A binder for this site on Endonuclease VII has to deal with mixed chemistry. The helices carry a cluster of acidic side chains with arginines close by, while the neighboring strands and loop offer small nonpolar surfaces and backbone groups that can form hydrogen bonds. The structures described here were computed, and every verdict on binding came from scoring those models rather than from measurement.

Target sequence: MYSLNHNKPKSSQTATPSKYPQGHFKDKKCKCCNLVFKPKSPAELYCSDRCKDRGIQTAYLMRSYGITLDDYEEMLESQKGLCKICGTEGFAMNPKVHKIKLVVDHCRTKGNVRGLLCHNCNRALGLLKDNVKSLQAAIEYLNV

Starting design, a 92-residue minibinder: GNEELLDALRKVKKALRAKKNRSMDEKFIIDMLSGPIEYFEEALEEGKKPKAKAGLTLKKSTKKEVRLELKKDGKTYTITVDAKGNATVRVN

Predicted structure:
């Protein structure tokens, strides 16, 4: 029968990582909220799981669209959590990477964000090349 | 106290969100405030006393003005919300 491993905390200020919770690591500023916290390891960047989730999502949104998670949440609130076209809640396409359910849609010409769409509505606009005349023709076609 | 700080954080976030042409710094400040707001909200709901937070200081909280100081990346930002709810940001 194998005995349980014990975490024995002796973290110096050298670059050696520690898995032990009793280590005396320097206080850090949380990368998400900038508040001071005591990290559990030298590599920890966030003061909580909530801030970690926020920070990861903001990093994704900033890389992809140049917006923060708060910008996204503001749009989501204004749309009552629903796709701006079809009114569905959407779903996370890759929940292991991020938990974003609605896609950020932005105008390729102006560069501005137009709103949040479900994957289907976003792709439908893309397949019709964001072309208003094509979309209007599609409406007329369906009304025959 | 902590309720006063939470109320100030909410006012500052609301006022910054109301600006039409937010700078990138203002966007990051708003995003940074969401964590502390939720932390203080959870602590108060649970009846706990939240810890003091370095780098975030309430300088003034009156009917005429809320003034919040935030330290980020070696800079000090002063956010002032006037009685009408308009936010201004000053950097030192």
């Amino acid at each position: 029968m194998y005995s349980l491993n014990h975490n024995k905390p002796k973290s110096s200020q050298t670059a050696t990582p520690s898995k032990y919770p009793q280590g005396h690591f320097k206080d850090k500023k949380c990368k998400c909220c900038n508040l001071v916290f005591k990290p559990k390891s030298p590599a920890e960047l966030y003061c909580s799981d909530r801030c970690k989730d926020r920070g990861i999502q903001t990093a994704y949104l900033m890389r992809s669209y140049g917006i923060t998670l708060d910008d996204y949440e503001e749009m989501l609130e204004s749309q009552k959590g629903l796709c701006k076209i079809c009114g569905t809640e959407g779903f996370a396409m890759n929940p292991k990477v991020h938990k974003i359910k609605l896609v950020v849609d932005h105008c390729r010409t102006k560069g501005n964000v137009r709103g949040l769409l479900c994957h289907n509505c976003n792709r439908a606009l893309g397949l019709l090349k964001d072309n208003v005349k094509s979309l209007q023709a599609a409406i007329e076609y369906l009304n025959v | 106290g902590n309720e006063e700080l939470l109320d100030a954080l909410r006012k500052v976030k609301k006022a910054l969100r109301a600006k039409k042409n937010r700078s990138m710094d203002e966007k990051f400040i708003i995003d940074m405030l969401s964590g502390p707001i939720e932390y203080f909200e959870e602590a108060l709901e649970e009846g706990k006393k939240p810890k003091a937070k370095a780098g975030l200081t309430l300088k003034k909280s009156t009917k005429k003005e809320v003034r919040l100081e935030l330290k980020k990346d070696g800079k000090t930002y002063t956010i002032t919300v006037d009685a009408k709810g308009n936010a201004t940001v000053r950097v030192n």

The binder faced the target mainly with its second helix, helped by its first helix, loops and strands. Each mutant was made from the best design so far and compared with it.

## Mutant 1: P36R/A54P

The binder's Pro36, in the second helix, rested against target Cys33 and Leu35, and its loop residue Ala54 against target Val36. Together the swaps were predicted to improve binding, and both were kept.

Arg36 retained the Leu35 contact and hydrogen-bonded to the Cys33 backbone, which proline, lacking a donor, cannot do. Pro54 only grazed target Asn34 and Val36. Binder Glu38 gained a salt bridge to target Arg54 but also sat near the like-charged Glu73. The new polar bonds may have helped, though neither swap was tested alone.

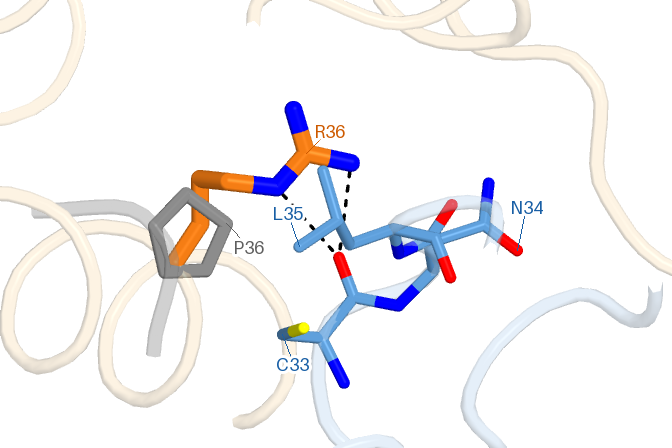
P36R beside target Cys33, Asn34 and Leu35, with the old side chain gray, the new one orange and target residues blue. In every panel, a dashed line is a polar contact in that particular model; only those that persist from model to model count as bonds in the text.

## Mutant 2: F28L/S34F

In the binder's second helix, Phe28 lay against target Met62 and Thr68, and Ser34 hydrogen-bonded to target Asp70. The mutant was far inferior by the score, with no reliable docking. Phenylalanine at 34 would put a bulky ring where a hydroxyl had met a carboxylate, a plausible cause, although F28L may have contributed.

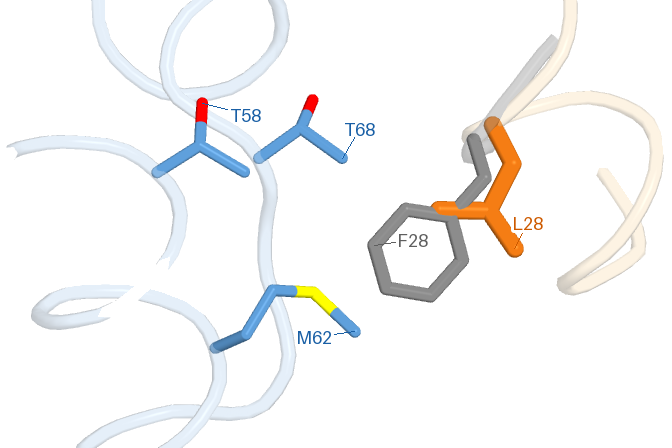
F28L near target Thr58, Met62 and Thr68.

## Mutant 3: G55T

Gly55, in a binder loop, only brushed target Lys29 and Asn34. Threonine here was computed to be favorable and was carried forward.

Thr55 leaned on Lys29 and hydrogen-bonded to the Asn34 backbone, and binder Lys72 now touched Asn34 too. A small side chain with both a methyl and a hydroxyl seemed to suit this exposed strand.

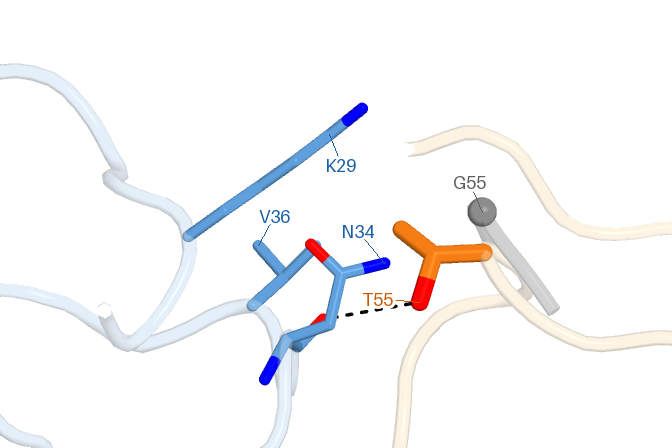
G55T among target Lys29, Asn34 and Val36.

## Mutant 4: R22Q/K27R/R36V

The binder's loop residue Arg22 formed salt bridges with target Asp71 and Glu74, while Lys27 in the second helix hardly reached Thr68 and Asp71. Arg36 bonded to the backbone of target Cys33 and Asn34. The combination was predicted to impair binding severely, and its placement became uncertain. Losing the charge at 22 or the donors at 36 could each account for that.

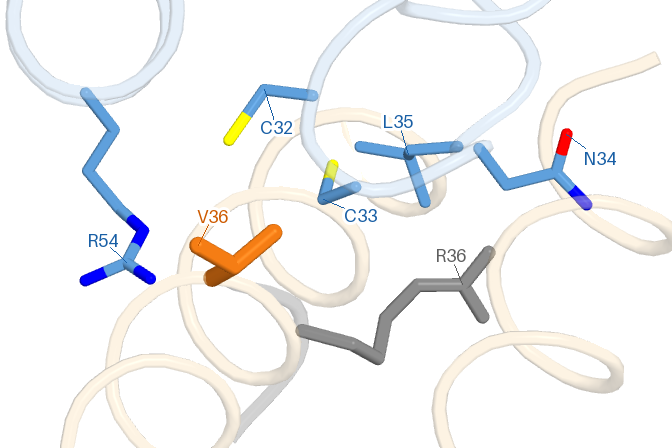
R36V, overlaid on the earlier pose, near target Cys33, Asn34 and Leu35.

## Mutant 5: R17H/E42S

Arg17, in the binder's first helix, paired with target Asp70 and Glu77 and lay against Glu74. Glu42, in the second, paired with target Arg50. These swaps were computed to be highly unfavorable, leaving no trustworthy complex. Shorter, largely neutral side chains probably could not sustain either charge pairing.

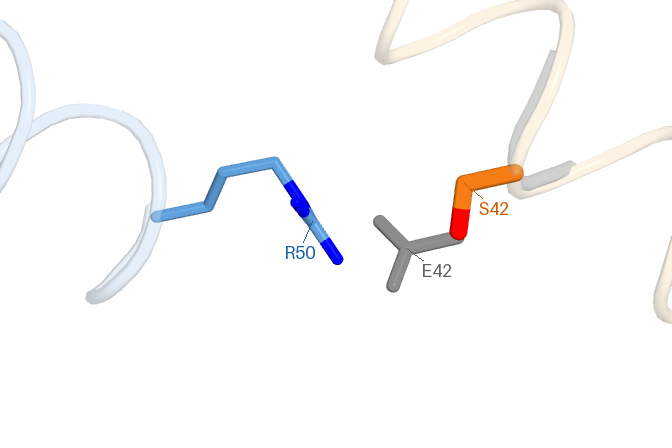
E42S, overlaid on the earlier pose, opposite target Arg50.

## Mutant 6: R17S

This swap changed only the binder arginine that spanned target Asp70 and Glu77. By the score it was far inferior, and the model could not place the binder with confidence. Serine has neither charge nor reach, which suggested that this acidic patch needed a long, positive partner.

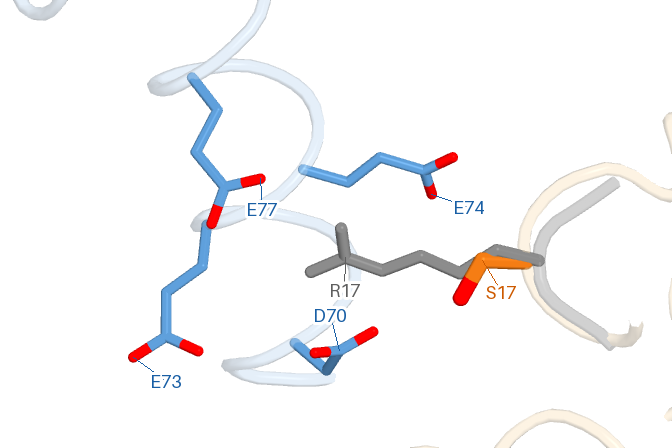
R17S, overlaid on the earlier pose, facing target Asp70, Glu74 and Glu77.

## Mutant 7: D31S

Asp31, in the binder's second helix, formed a salt bridge with target Arg54, hydrogen-bonded to Thr58 and the Asp70 backbone, and nestled against Thr68 and Asp70. Serine was predicted to impair binding greatly, with no dependable pose. A lone hydroxyl presumably could not replace a carboxylate that tied so many groups together.

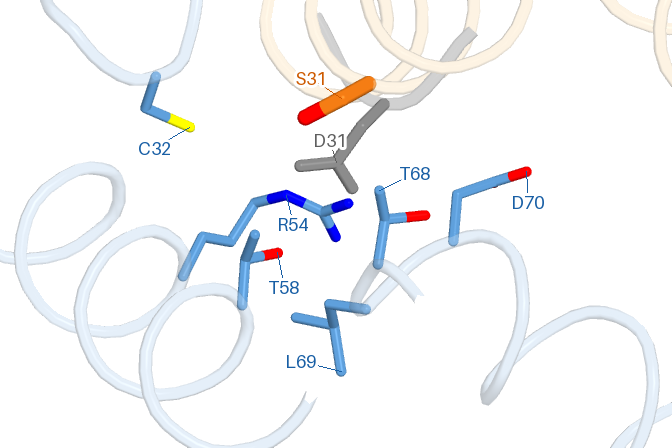
D31S, overlaid on the earlier pose, among target Arg54, Thr58, Thr68 and Asp70.

## Mutant 8: R22F/F28N

Binder Arg22 paired with target Asp71 and Glu74, and Phe28 covered target Met62 and Thr68. The pair of swaps was computed to be very unfavorable, and no convincing arrangement emerged. They put a nonpolar ring by the acids and a polar amide by the methionine, and either mismatch might have been responsible.

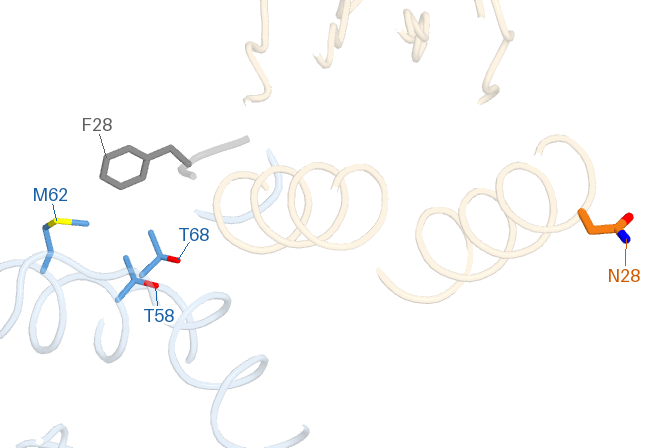
F28N, overlaid on the earlier pose, near target Thr58, Met62 and Thr68.

## Mutant 9: D31N

Asparagine preserved the size of binder Asp31, the partner of target Arg54, Thr58 and Asp70, while removing its charge. This mutant was far inferior by the score and lacked a reliable pose. Shape alone was apparently insufficient: the site seemed to need the negative charge, or both oxygens as acceptors.

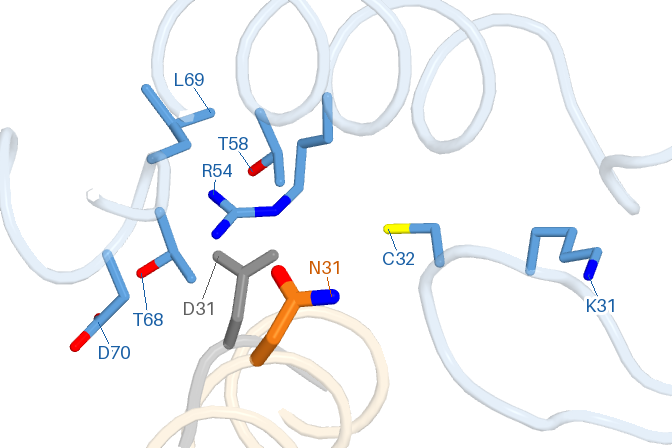
D31N, overlaid on the earlier pose, among target Arg54, Thr58, Thr68 and Asp70.

## Mutant 10: M32Q/E42Q/T55G

Met32, in the binder's second helix, lay on target Cys33 and Asn34. Glu42 paired with target Arg50, and Thr55 touched Lys29 and the Asn34 backbone. The swaps were predicted to impair binding heavily, leaving the docking unresolved. Earlier designs had docked with Gly55, so the glutamines probably contributed, through lost nonpolar contact or lost charge.

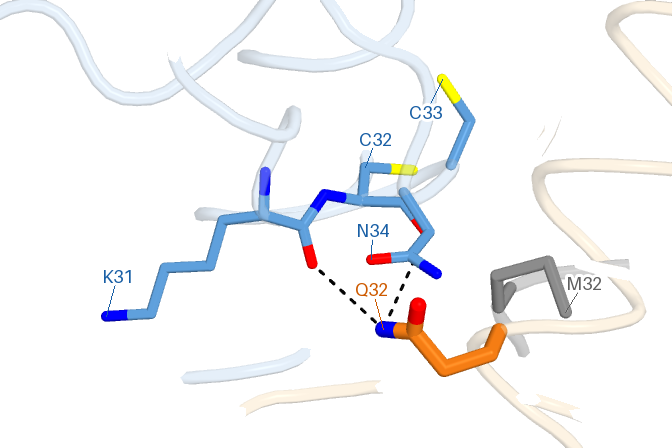
M32Q beside target Cys32, Cys33 and Asn34.

## Mutant 11: R17K/I30S

Binder Arg17 bridged target Asp70 and Glu77, and Ile30, in the second helix, pressed against Asp70. The computed effect was strongly unfavorable, with no credible complex. Lysine keeps the charge but lacks arginine's broad array of donors, and serine gives up isoleucine's bulk. Either could have been the cause.

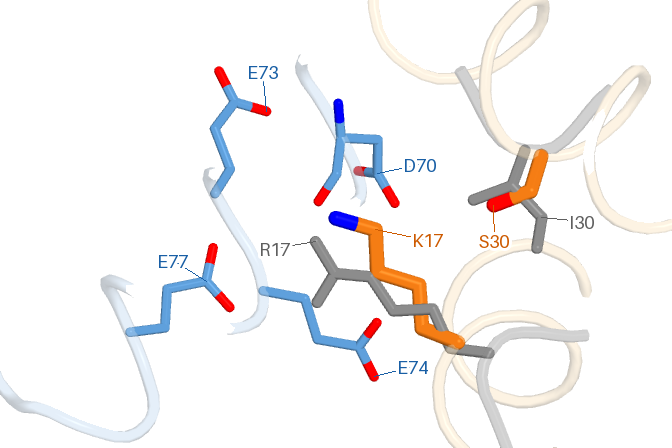
R17K and I30S, overlaid on the earlier pose, near target Asp70, Glu74 and Glu77.

## Mutant 12: D31G/R36F/T55S

Binder Asp31 held target Arg54 and Thr58, while Arg36 and Thr55 bonded to the target backbone around Asn34. The mutant was far inferior by the score and could not be docked reliably. Given the single swaps at 31, losing that carboxylate was probably enough.

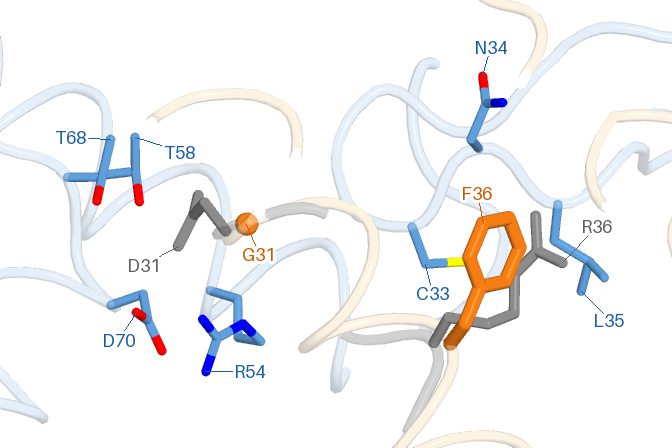
D31G and R36F, overlaid on the earlier pose, near target Cys33, Leu35, Arg54 and Thr58.

## Mutant 13: D31S/G35A

The swap at binder Asp31, the partner of target Arg54, was now joined by one at Gly35, which skimmed target Cys32, Cys33 and Arg54. Binding was predicted to be greatly impaired, and the pose was uncertain. D31S alone had done the same, so this showed only that alanine offered no rescue.

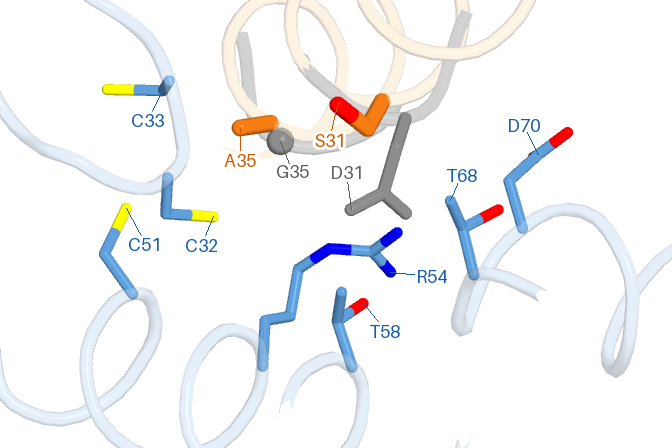
D31S and G35A, overlaid on the earlier pose, near target Cys32, Cys33, Arg54 and Thr58.

## Mutant 14: K72W

Lys72, on the binder's second strand, rested against target Asn34. Tryptophan was computed to be unfavorable.

Trp72 still touched Asn34, and binder Lys53 gained contact with target Leu35, but binder Lys71 lost a backbone hydrogen bond to target Lys29. The large ring may have disturbed how the strands met.

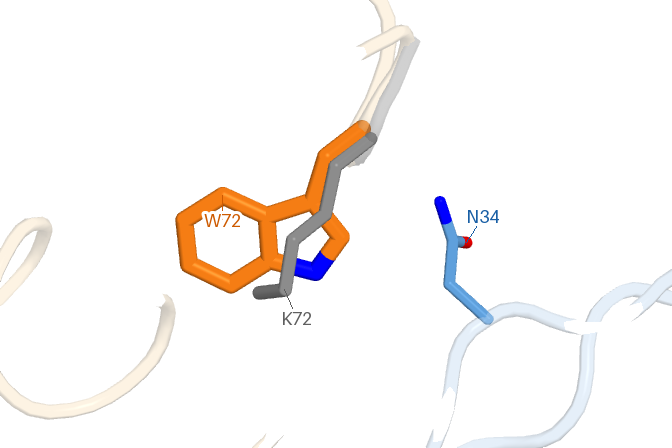
K72W next to target Asn34.

## Mutant 15: R22Q/F28A/I30V

Binder Arg22 paired with target Asp71 and Glu74, Phe28 lay on Met62 and Thr68, and Ile30 on Asp70. This set was far inferior by the score, with no settled binding mode. It removed a charge and trimmed nonpolar side chains at once, so no swap could be singled out.

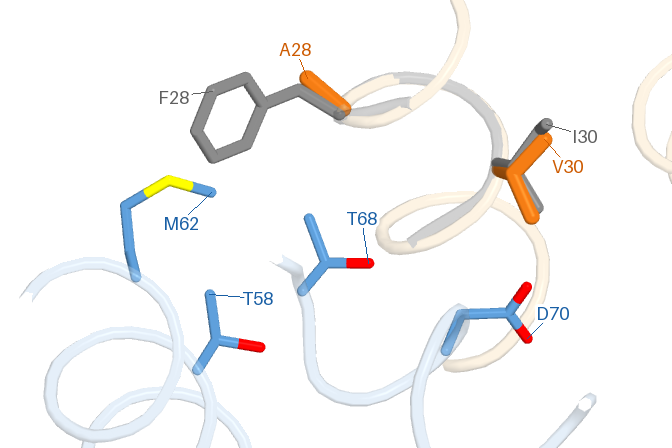
F28A and I30V, overlaid on the earlier pose, near target Met62, Thr68 and Asp70.

## Mutant 16: V12I/D25E/F28M

Val12 and Asp25, in the binder's first and second helices, had no lasting contact with the target, whereas Phe28 touched target Met62 and Thr68. The swaps were predicted to improve binding, and all were retained.

Ile12 and Glu25 also stayed clear of the target, and Met28 merely grazed Thr68. Elsewhere, binder Pro54 settled on target Val36 as Lys53 left it, and Thr55 rested more fully on target Asn34. These contacts did not clearly explain the gain, but the ring at 28 was evidently dispensable here.

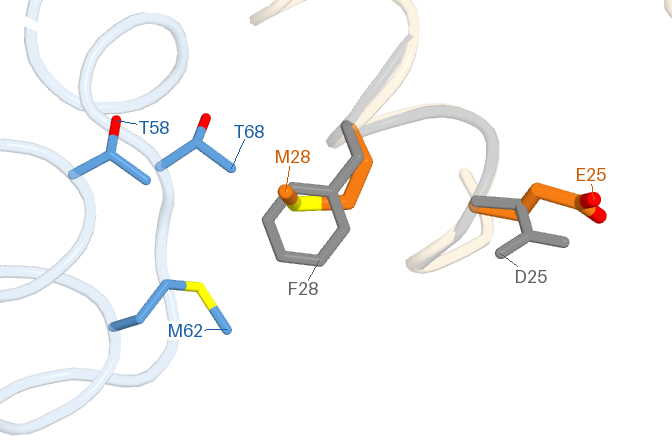
F28M and D25E, with target Thr58, Met62 and Thr68.

## Mutant 17: M32Q

Binder Met32, lying on target Cys33 and Asn34, was now swapped alone. The computed effect was highly unfavorable.

Gln32 kept Asn34 but lost Cys33. Binder Pro54 also came off target Val36, and Lys72 off Asn34. Methionine's nonpolar tip probably suited the cysteine better than an amide did, and helped seat the neighboring contacts.

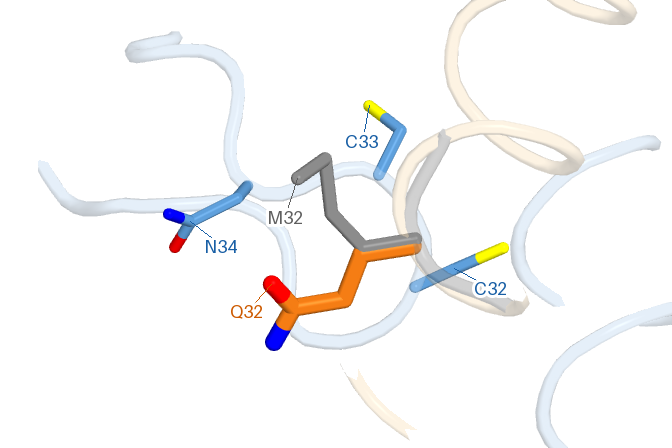
M32Q beside target Cys32, Cys33 and Asn34.

## Mutant 18: R22K/R36F

Binder Arg22 paired with target Asp71 and Glu74, while Arg36 bonded to the backbone of target Cys33 and Asn34 and lay on Leu35. By the score the mutant was far inferior, and the binder shifted.

Lys22 found no stable partner, and Phe36 kept only Leu35. Binder Tyr39, Phe40 and Lys53 picked up target Cys47, Leu35 and Val36, respectively, while Pro54 lost Val36. The added packing apparently did not repay the lost polar bonds, though the two swaps could not be separated.

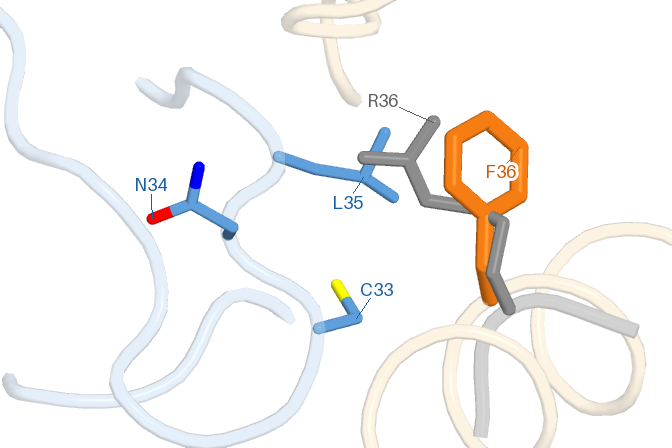
R36F beside target Cys33, Asn34 and Leu35.

## What this target wants

The best design overall was mutant 16, carrying V12I/D25E/F28M/P36R/A54P/G55T. It was far superior to the start by the score, and its interface was modelled with confidence.

Final design: GNEELLDALRKIKKALRAKKNRSMEEKMIIDMLSGRIEYFEEALEEGKKPKAKPTLTLKKSTKKEVRLELKKDGKTYTITVDAKGNATVRVN

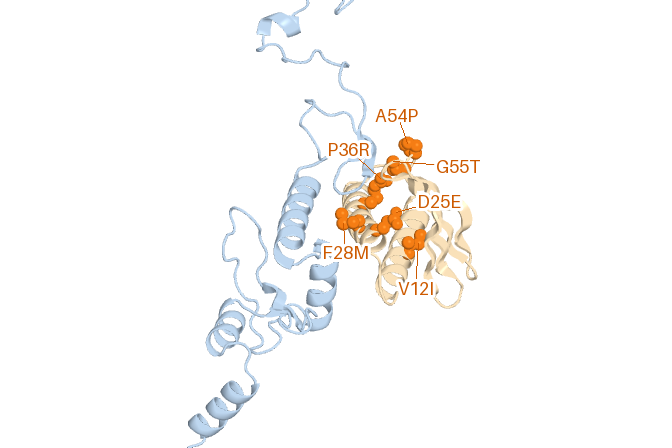
The final complex, with the target pale blue, the binder pale orange and side chains that differ from the start as orange spheres.

Single swaps gave the clearest guidance. The predictions favored binder Arg17 reaching target Asp70 and Glu77, Asp31 meeting Arg54 and Thr58, nonpolar Met32 on Cys33, and Thr55 bonding to the Asn34 backbone.

The evidence was less direct for binder Arg22 at target Asp71 and Glu74, Arg36 at the backbone of Cys33 and Asn34, Ile30 and Ser34 at Asp70, and Glu42 at Arg50, since these changed only alongside other swaps. Binder Lys13, Met24 and Glu38, facing target Asp70, Met62 and Arg50, were never varied.

Overall, the predictions favored keeping the charge pairs intact and adding hydrogen bonds to the target's exposed backbone. They argued against neutralizing binder Asp31, stripping Arg17 of its charge and reach, making position 32 polar, or putting a bulky ring at 72.